The target was the CutA1 divalent ion tolerance protein of Pararhodospirillum photometricum.

Target sequence: MVLGGRSTSPPTPPVPLPRPWLLLCPGFADTGRRWYEAQGDVSMTQCRLVYMTAASEEEARRLGAVLVGERLAACVNVLGPMRSIYTWDGVVRDEPEVAFLAKTTEAKVPALQARILELHSYDCPCVVVLPIVDGAPAFLDWVAASV

Starting antibody Fv, numbered sequentially along its heavy (HC) and light (LC) chains: VH: DVQLQESGPSLVKPSQTLSLTCSVTGDSVTSGSWSWIRKFPGNRLEYMGYVYSNGKIKYNPSLKSRISITRDTSKNQYYLDLNSVTTEDTATYYCANLDLDYWGQGTLVTVSA VL: DIVLTQSPATLSVTPGNSVSLSCRASQSIVFLLHWYQQKSHESPRLLIKAASERASGIPSRFSGSGSGTDFTLSINSVETEDFGMYFCQQDYSTIYTFGGGTKLEIK

Here is the predicted structure of the unmutated complex.
């Protein structure tokens, strides 16, 4: 039984194992659900934050208006100009862009992604989905009711 | 700062290809996104198509079998080709940026025998 | 296609009076409606973007309002340089469309 490969000089105390990560992985204790489904309060918020970028503020506002108008998002926040540093075709690029966020539900994400891909100026646009693990109940209810 | 100027023939015969050039100054043709618009007799405006800075193109579906928009980086120009023209293609043709806040002066193209 | 219907087709006004021009969309375009002015022998000029935002250099006598399907361009105290054609344009759809225009002329 290998309890730790702890290499101790006589005065060095044992290093305790970190315990929080064991509690964060309930899927390994499987109660008939997958890990992310078993965390009901975390996965039971149906809301999603969608991070996106666009070539201009005008594009971000247009895409945001379409998403809200078609009830694919409850709201869109256009955050403003930023710099994107990335490698494309073997070259590190430094380009101005505009970041924007949509608040929506898990059920609407596939349609939101498809609509962005249709309208976006880029062939491979940034559309990244993040969970909303918690929030003010009335606000989350409003998000769900608005889509 | 951005300036656009159309050039090309003012008279084209039916069934020929209408070819127009837009010369861009004050911006690179590959840094901006660019449009072609036309205005018919009777003041009707039609958005013909546009090219994004990355080269992605969108055409008006009513024209998509006849229209081509291309760019030449070395000359800092972009082009409109409209195939198989008829007298109904008689219009003033404008180049503009995508957001339509910079326009060329316009060029009248008459299609007649 | 999204159809933009402008009314009236022609509007006659004495300078100094105020006018309103209407643009109606065949479906909701949220606030993605833009207004242009075109004077004789000139290129179109952007007046109002996103229903209500004056473009740079546009006098404050021009204002826009509306959302969804019904939009209005208002001109307070029309000046002689304001006569010409006015167009609305939407960029909600993949291919943009224009309204049929309103001609503003001296009464």
């Amino acid at each position: 039984m290998v309890l730790g490969g702890r290499s101790t000089s006589p005065p060095t105390p044992p290093v305790p194992l970190p315990r929080p990560w064991l509690l964060l992985c309930p899927g390994f204790a499987d109660t008939g659900r997958r890990w992310y489904e078993a965390q009901g309060d975390v996965s039971m918020t149906q809301c999603r934050l969608v991070y996106m970028t666009a070539a201009s503020e005008e594009e971000a506002r247009r895409l945001g208006a379409v998403l809200v108008g078609e009830r694919l998002a409850a709201c869109v926040n256009v955050l403003g100009p930023m710099r994107s540093i990335y490698t494309w075709d073997g070259v590190v690029r430094d380009e101005p862009e505009v970041a924007f966020l949509a608040k929506t539900t898990e059920a609407k994400v596939p349609a939101l992604q498809a609509r962005i891909l249709e309208l976006h100026s880029y062939d491979c646009p940034c559309v990244v989905v993040l969970p909303i693990v918690d929030g003010a109940p009335a606000f989350l209810d409003w998000v769900a009711a608005s889509v | 700062d951005v300036q656009l100027q159309e050039s090309g023939p003012s008279l084209v015969k039916p069934s020929q290809t209408l070819s127009l050039t837009c010369s861009v100054t004050g911006d690179s043709v590959t840094s901006g996104s660019w449009s072609w618009i036309r205005k018919f007799p009777g003041n009707r405006l039609e958005y013909m198509g546009y090219v994004y800075s990355n080269g992605k193109i969108k055409y008006n579906p009513s024209l998509k079998s006849r229209i081509s928009i291309t760019r030449d980086t070395s000359k800092n120009q972009y082009y409109l080709d409209l195939n198989s023209v008829t007298t109904e293609d008689t219009a003033t043709y404008y180049c503009a940026n995508l957001d339509l806040d910079y326009w060329g002066q316009g060029t009248l193209v008459t299609v007649s025998a | 296609d999204i159809v933009l219907t402008q009314s009236p087709a022609t509007l006659s006004v004495t300078p100094g009076n105020s006018v309103s021009l209407s643009c109606r969309a065949s479906q909701s375009i949220v606030f993605l409606l833009h207004w242009y002015q075109q004077k004789s022998h000139e290129s179109p000029r952007l007046l109002i973007k996103a229903a209500s935002e004056r473009a740079s250099g546009i006098p404050s006598r021009f204002s826009g309002s509306g959302s969804g399907t019904d939009f209005t361009l208002s001109i307070n105290s029309v000046e002689t340089e304001d006569f010409g054609m006015y167009f609305c344009q939407q960029d909600y759809s993949t291919i943009y469309t224009f309204g049929g225009g309103t001609k503003l002329e001296i009464k």

All structures were predicted, and every binding outcome was computed from them rather than measured.

## LC T94R+Y96F

The first mutant combined two CDR-L3 mutations, LC T94R+Y96F. In the starting design, which served as the first template, LC T94 grazed target R62, E118 and L119, and LC Y96 grazed target R62. The predicted outcome for target engagement was essentially no change, and the template was kept. LC R94 only brushed target L119, LC F96 made no lasting contact, and HC K58 lost its hydrogen bond to the target E118 backbone.

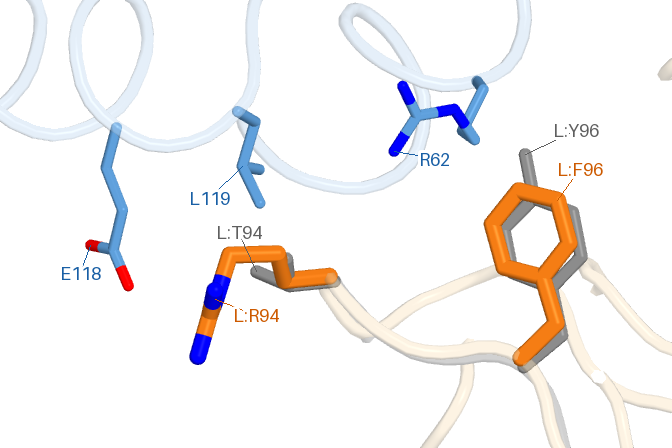
LC T94R+Y96F near target R62, E118 and L119, with old side chains in gray, new ones in orange and target residues in blue. Only one of the repeated predictions is pictured each time, with dashes for its possible hydrogen bonds; some don't hold up in repeat predictions, and the text doesn't count them.

## LC V30I+E53I

LC V30 rested against target A65, and LC E53 formed a salt bridge with target R61. With LC V30I+E53I, affinity was predicted to decrease sharply. No reliable binding pose emerged. Leaving the target arginine without its countercharge was a plausible cause, although the extra bulk at LC 30 could also have contributed.

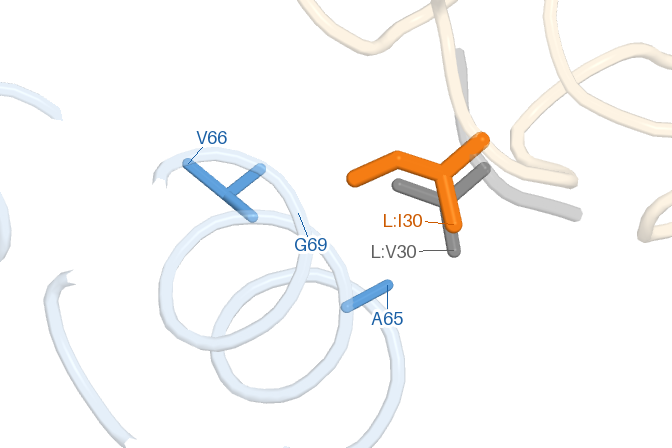
LC V30I beside target A65, V66 and G69.

## LC D91S+T94R

LC D91 made a backbone hydrogen bond to target R62, while LC T94 lay at the edge of the contact. With LC D91S+T94R, the modelled hold on the target was about the same, and neither mutation was retained. LC S91 kept the bond, but LC R94 brought a positive charge near target R62. The pose shifted: LC Y92 gained a backbone bond to that arginine and lost its packing against target E70, while HC K56 and K58 lost their bonds to the target backbone.

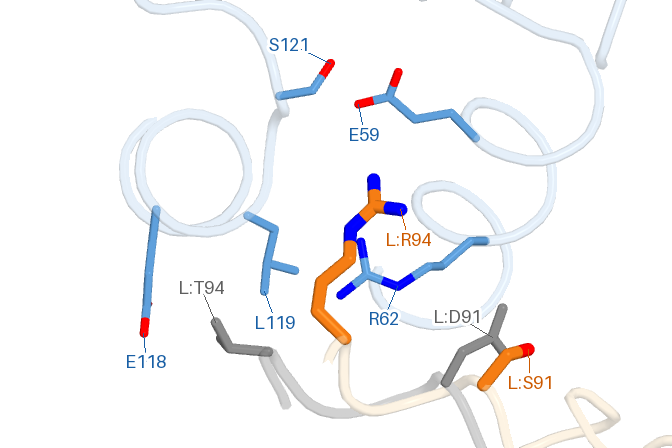
LC D91S+T94R with target E59, R62, E118, L119 and S121.

## LC D91Y+S93Q

LC D91 and S93 both made backbone hydrogen bonds to target R62. The binder bearing LC D91Y+S93Q was predicted to engage the target more tightly than the template did, and replaced it. Both bonds survived, and LC Y91 also packed against the arginine. An aromatic ring suits the long side chain and flat cationic tip of arginine, and this probably outweighed the loss of the bond from HC K58 to target E118.

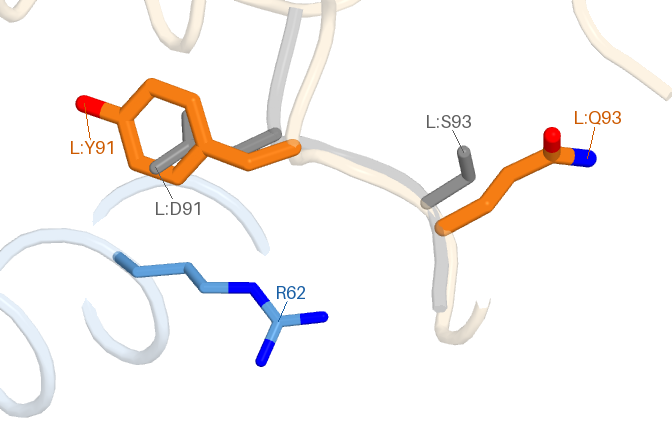
LC D91Y+S93Q around target R62.

## LC Y91S

LC Y91S removed the ring that lay against target R62, leaving LC Q93 in place. This mutant was expected to bind less tightly. Serine preserved the backbone bond but not the packing, and in a shifted pose HC D99 met target E58. The single mutation supported the inference that the tyrosine side chain itself contributed.

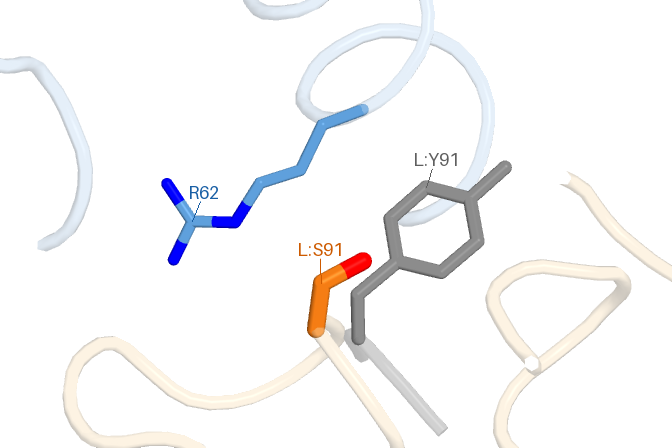
LC Y91S next to target R62.

## LC L32F

LC L32F enlarged a CDR-L1 leucine that sat against target R62 and A65. The computed outcome was a large loss of engagement. The complex could not be placed with confidence. Because phenylalanine is also hydrophobic, the likely problem was shape, with a rigid ring fitting poorly against the target helix.

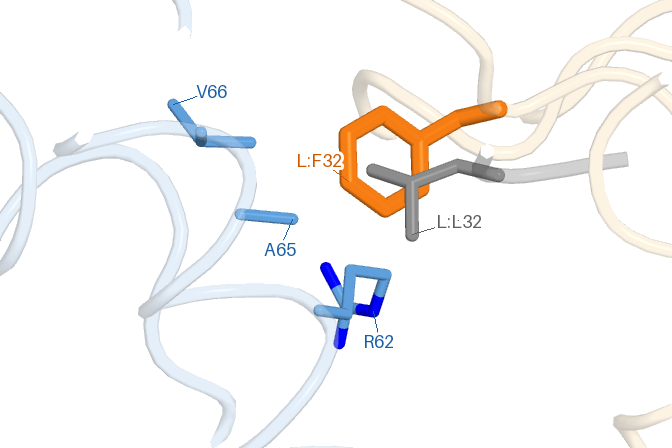
LC L32F facing target R62, A65 and V66.

## LC Y91H+Y92R

LC Y91 contacted target R62, while LC Y92 covered target V66 and hydrogen-bonded to target E70. With LC Y91H+Y92R, predicted affinity fell steeply. No dependable pose was found. Although arginine could in principle have paired with the glutamate, losing both tyrosines and adding positive charge near target R62 may have cost more.

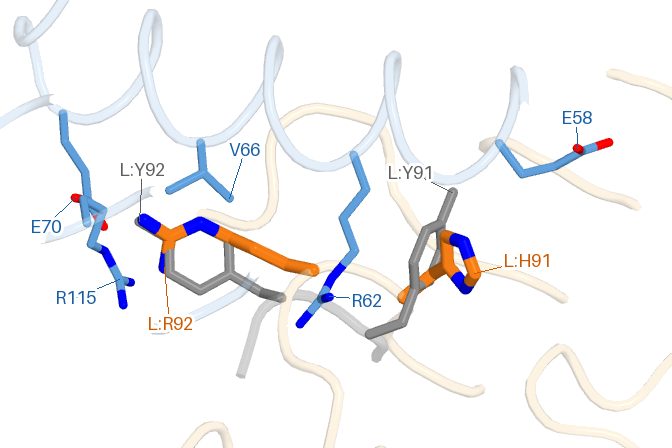
LC Y91H+Y92R overlaid on the template pose, with target E58, R62, V66, E70 and R115.

## HC Y52K + LC L32D

HC Y52 leaned on target S121, and LC L32 on target R62 and A65. With HC Y52K + LC L32D, the modelled hold loosened greatly. The binding geometry became uncertain. Each mutation put a charge at a packing position, where shedding water was probably costly, but their effects could not be separated.

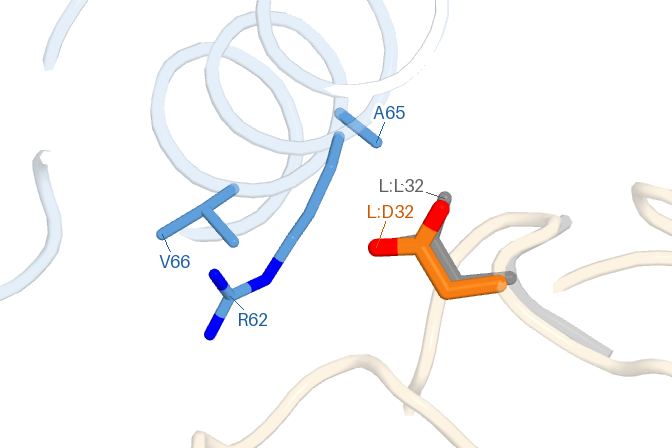
LC L32D near target R62, A65 and V66.

## LC L32Y+E53D

LC L32Y+E53D altered the leucine against target R62 and A65 and shortened the acidic partner of target R61. This binder was predicted to engage far less tightly than the template. It yielded no trustworthy pose. Tyrosine may have fitted as poorly as phenylalanine, and aspartate may have been too short for the salt bridge.

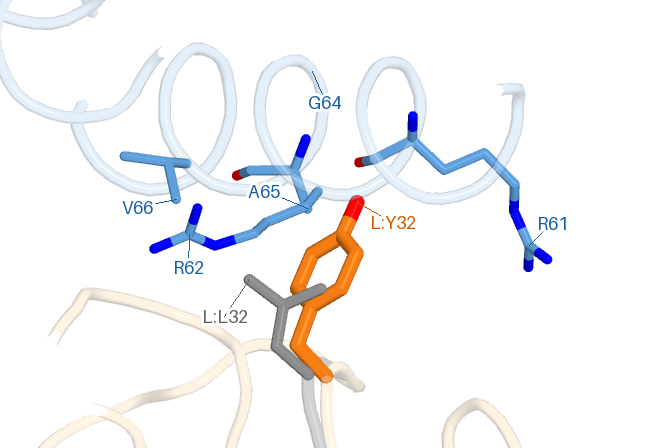
LC L32Y overlaid on the template pose, with target R61, R62, G64, A65 and V66.

## HC N54G+K56R

In CDR-H2, HC N54 hydrogen-bonded to the backbone of target S121, and HC K56 to that of target H120 and Y122. With HC N54G+K56R, the binder was expected to bind more tightly, and it became the template. HC G54 had no stable contact, but HC R56 bonded to the backbone of target L117, H120 and Y122, and both packed against and formed a salt bridge with target D123. The several hydrogen-bond donors of arginine probably suited this helix end and the loop beyond it, although glycine may have helped by freeing the binder's backbone.

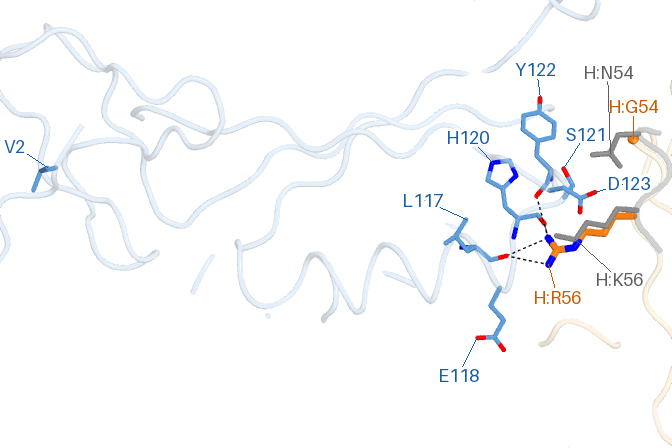
HC N54G+K56R with target L117, E118, H120, S121, Y122 and D123.

## LC T94L

LC T94L replaced a small polar residue in marginal contact with target R62, E118 and L119. The predicted outcome was a large loss. Leucine found no steady partner, LC Y91 and Q93 lost their backbone bonds to target R62, and HC R56 lost its bond to target H120. The mutation appeared to act indirectly, perhaps by disturbing how CDR-L3 was seated.

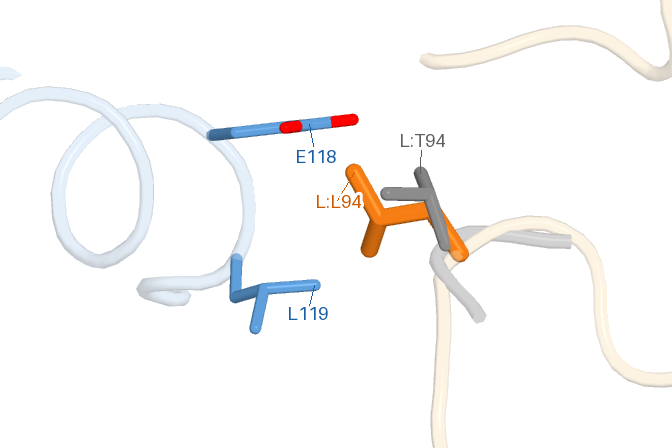
LC T94L near target E118 and L119, with the template overlaid on the mutant pose.

## LC L32Q+A50Q

LC L32 packed against target R62 and A65, whereas LC A50 scarcely reached target R61. With LC L32Q+A50Q, computed affinity decreased greatly. No convincing complex was obtained. A polar amide probably substituted poorly for leucine, though crowding at LC 50 remained another explanation.

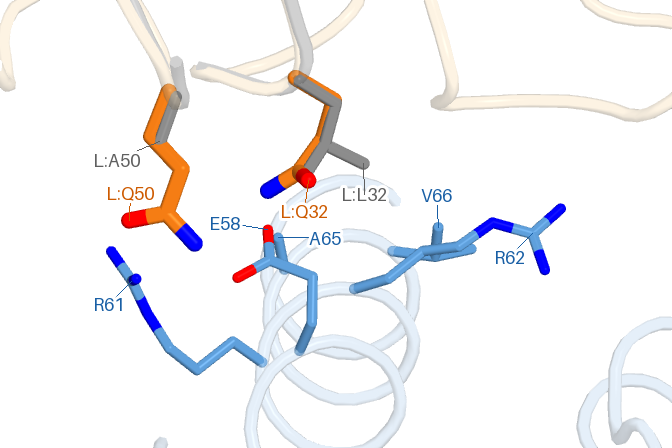
LC L32Q+A50Q overlaid on the template pose, with target E58, R61, R62, A65 and V66.

## LC Y91F+T94L

LC Y91 packed against and bonded to target R62, which LC T94 only skimmed. With LC Y91F+T94L, the modelled hold loosened. LC F91 packed against target E58 and R62, and LC L94 brushed the latter, but the backbone bonds from LC 91 and 93 were gone, and HC D99 lay near the like charge of target E58. The same bonds had vanished with LC T94L alone, making leucine the likelier cause, although the setback was smaller here.

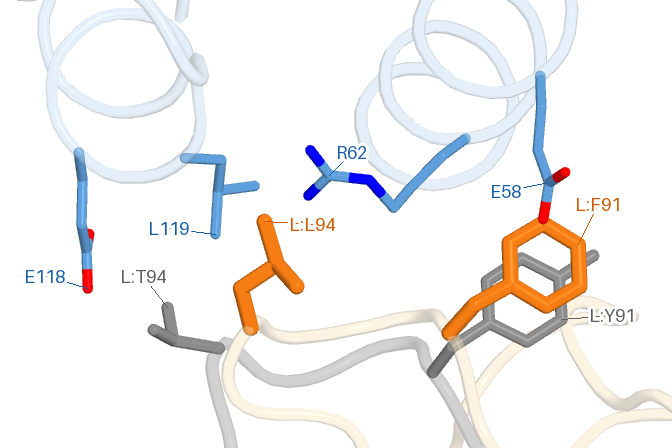
LC Y91F+T94L with target E58, R62, E118 and L119.

## LC L32G+Y92V

LC L32 contacted target R62 and A65, while LC Y92 packed against target V66 and E70 and hydrogen-bonded to target E70 and R62. The binder bearing LC L32G+Y92V was predicted to engage far less tightly than the template. Its position on the target was unresolved. Trimming both side chains presumably removed much of the surface that covered the helix.

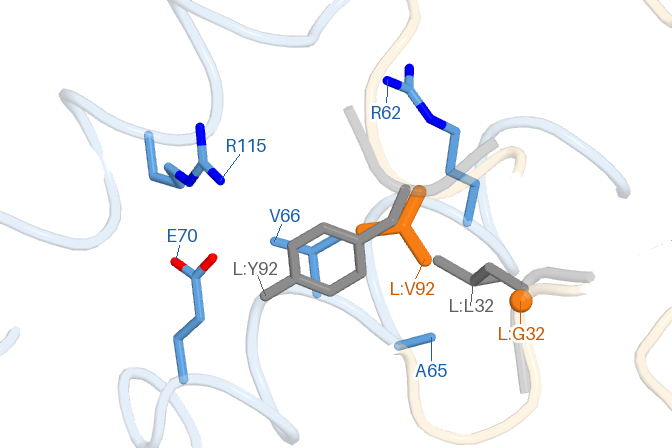
LC L32G+Y92V overlaid on the template pose, with target R62, A65, V66, E70 and R115.

## HC Y52V

HC Y52V exchanged the ring resting on target S121 for a small branched side chain. The mutant was expected to bind less tightly. Valine still packed against that serine, so the contacts did not explain the loss, though the ring may have filled the space better.

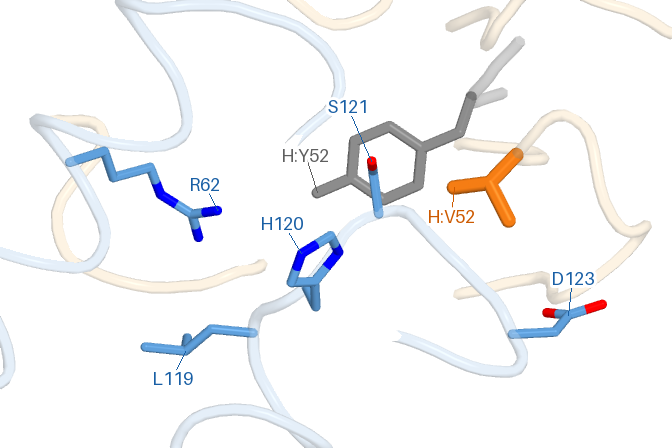
HC Y52V among target R62, L119, H120, S121 and D123.

## LC Y96F

LC Y96F removed the hydroxyl from a residue with no persistent target contact in the template. The predicted outcome was an improvement, and the mutation was carried forward. LC F96 lightly touched target R62, and HC K58 regained its bond to the target E118 backbone, suggesting an indirect benefit. The same mutation had brought no gain alongside LC T94R, where either that arginine or the earlier template may have masked its effect.

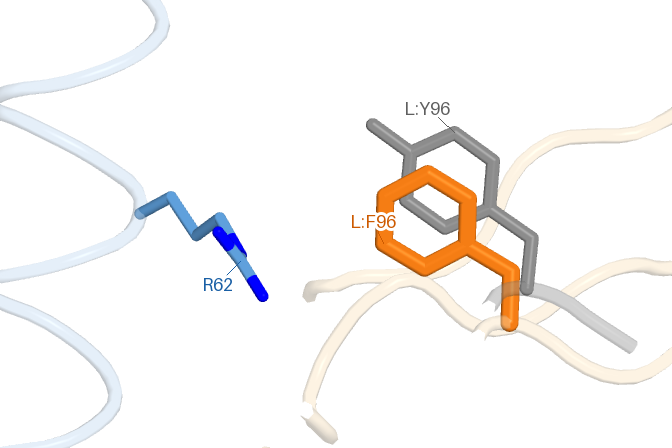
LC Y96F beside target R62.

## HC K58A + LC Y91Q

HC K58 bonded to the target E118 backbone, and LC Y91 packed against and bonded to target R62. With HC K58A + LC Y91Q, affinity was predicted to decrease. HC A58 lost the contact, and LC Q91 kept only its backbone bond. Target R62 gained a hydrogen bond from HC Y52 and packing from LC F96, but these apparently did not compensate. Either mutation could have been responsible.

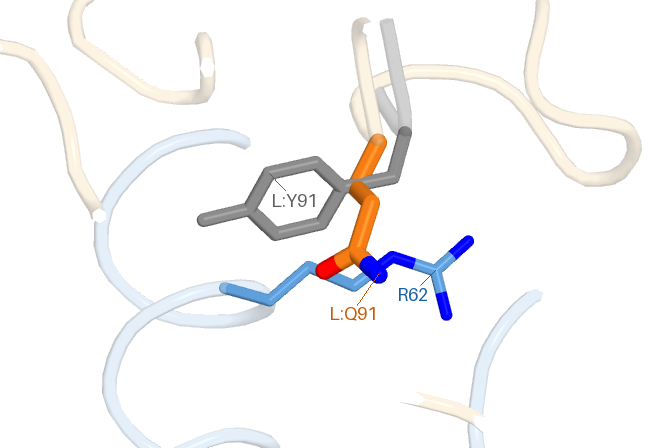
LC Y91Q next to target R62.

## The resulting design

The best design carried HC N54G+K56R and LC D91Y+S93Q+Y96F. It had a confidently modelled interface and was predicted to bind far more tightly than the starting Fv.

Final sequence: VH: DVQLQESGPSLVKPSQTLSLTCSVTGDSVTSGSWSWIRKFPGNRLEYMGYVYSGGRIKYNPSLKSRISITRDTSKNQYYLDLNSVTTEDTATYYCANLDLDYWGQGTLVTVSA VL: DIVLTQSPATLSVTPGNSVSLSCRASQSIVFLLHWYQQKSHESPRLLIKAASERASGIPSRFSGSGSGTDFTLSINSVETEDFGMYFCQQYYQTIFTFGGGTKLEIK

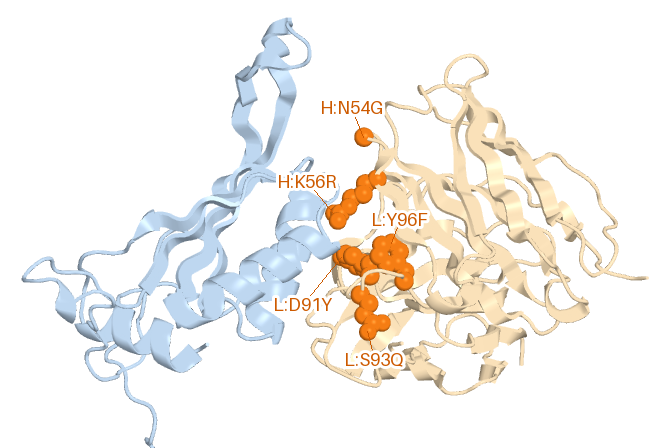
The whole final complex, with the target in pale blue, the binder in pale orange and side chains that differ from the start as orange spheres.

The predictions favored a light chain fitted closely to the helix around target R62. That arginine was best served by tyrosine at LC 91 and backbone hydrogen bonds from LC 91 and 93, with phenylalanine nearby at LC 96. Hydrophobic LC V30, F31 and L32 covered target A65, LC Y92 offered a ring and a hydrogen bond to the patch at target V66 and E70, and acidic LC E53 paired with target R61. Small, polar LC T94 hydrogen-bonded to target E118 in the final model.

On the heavy chain, the predictions favored long, basic hydrogen-bond donors: arginine at HC 56, tested only together with glycine at HC 54, for target D123 and the nearby backbone, and lysine at HC 58 for the target E118 backbone. Tyrosine was preferred to valine at HC 52, against target S121.

The models argued most consistently against replacing LC L32, since every mutant that did so fared far worse, although only phenylalanine was tested alone. They also disfavored leucine at LC 94, loss of the ring at LC 91 and, on the evidence of double mutants only, replacement of LC E53 or Y92.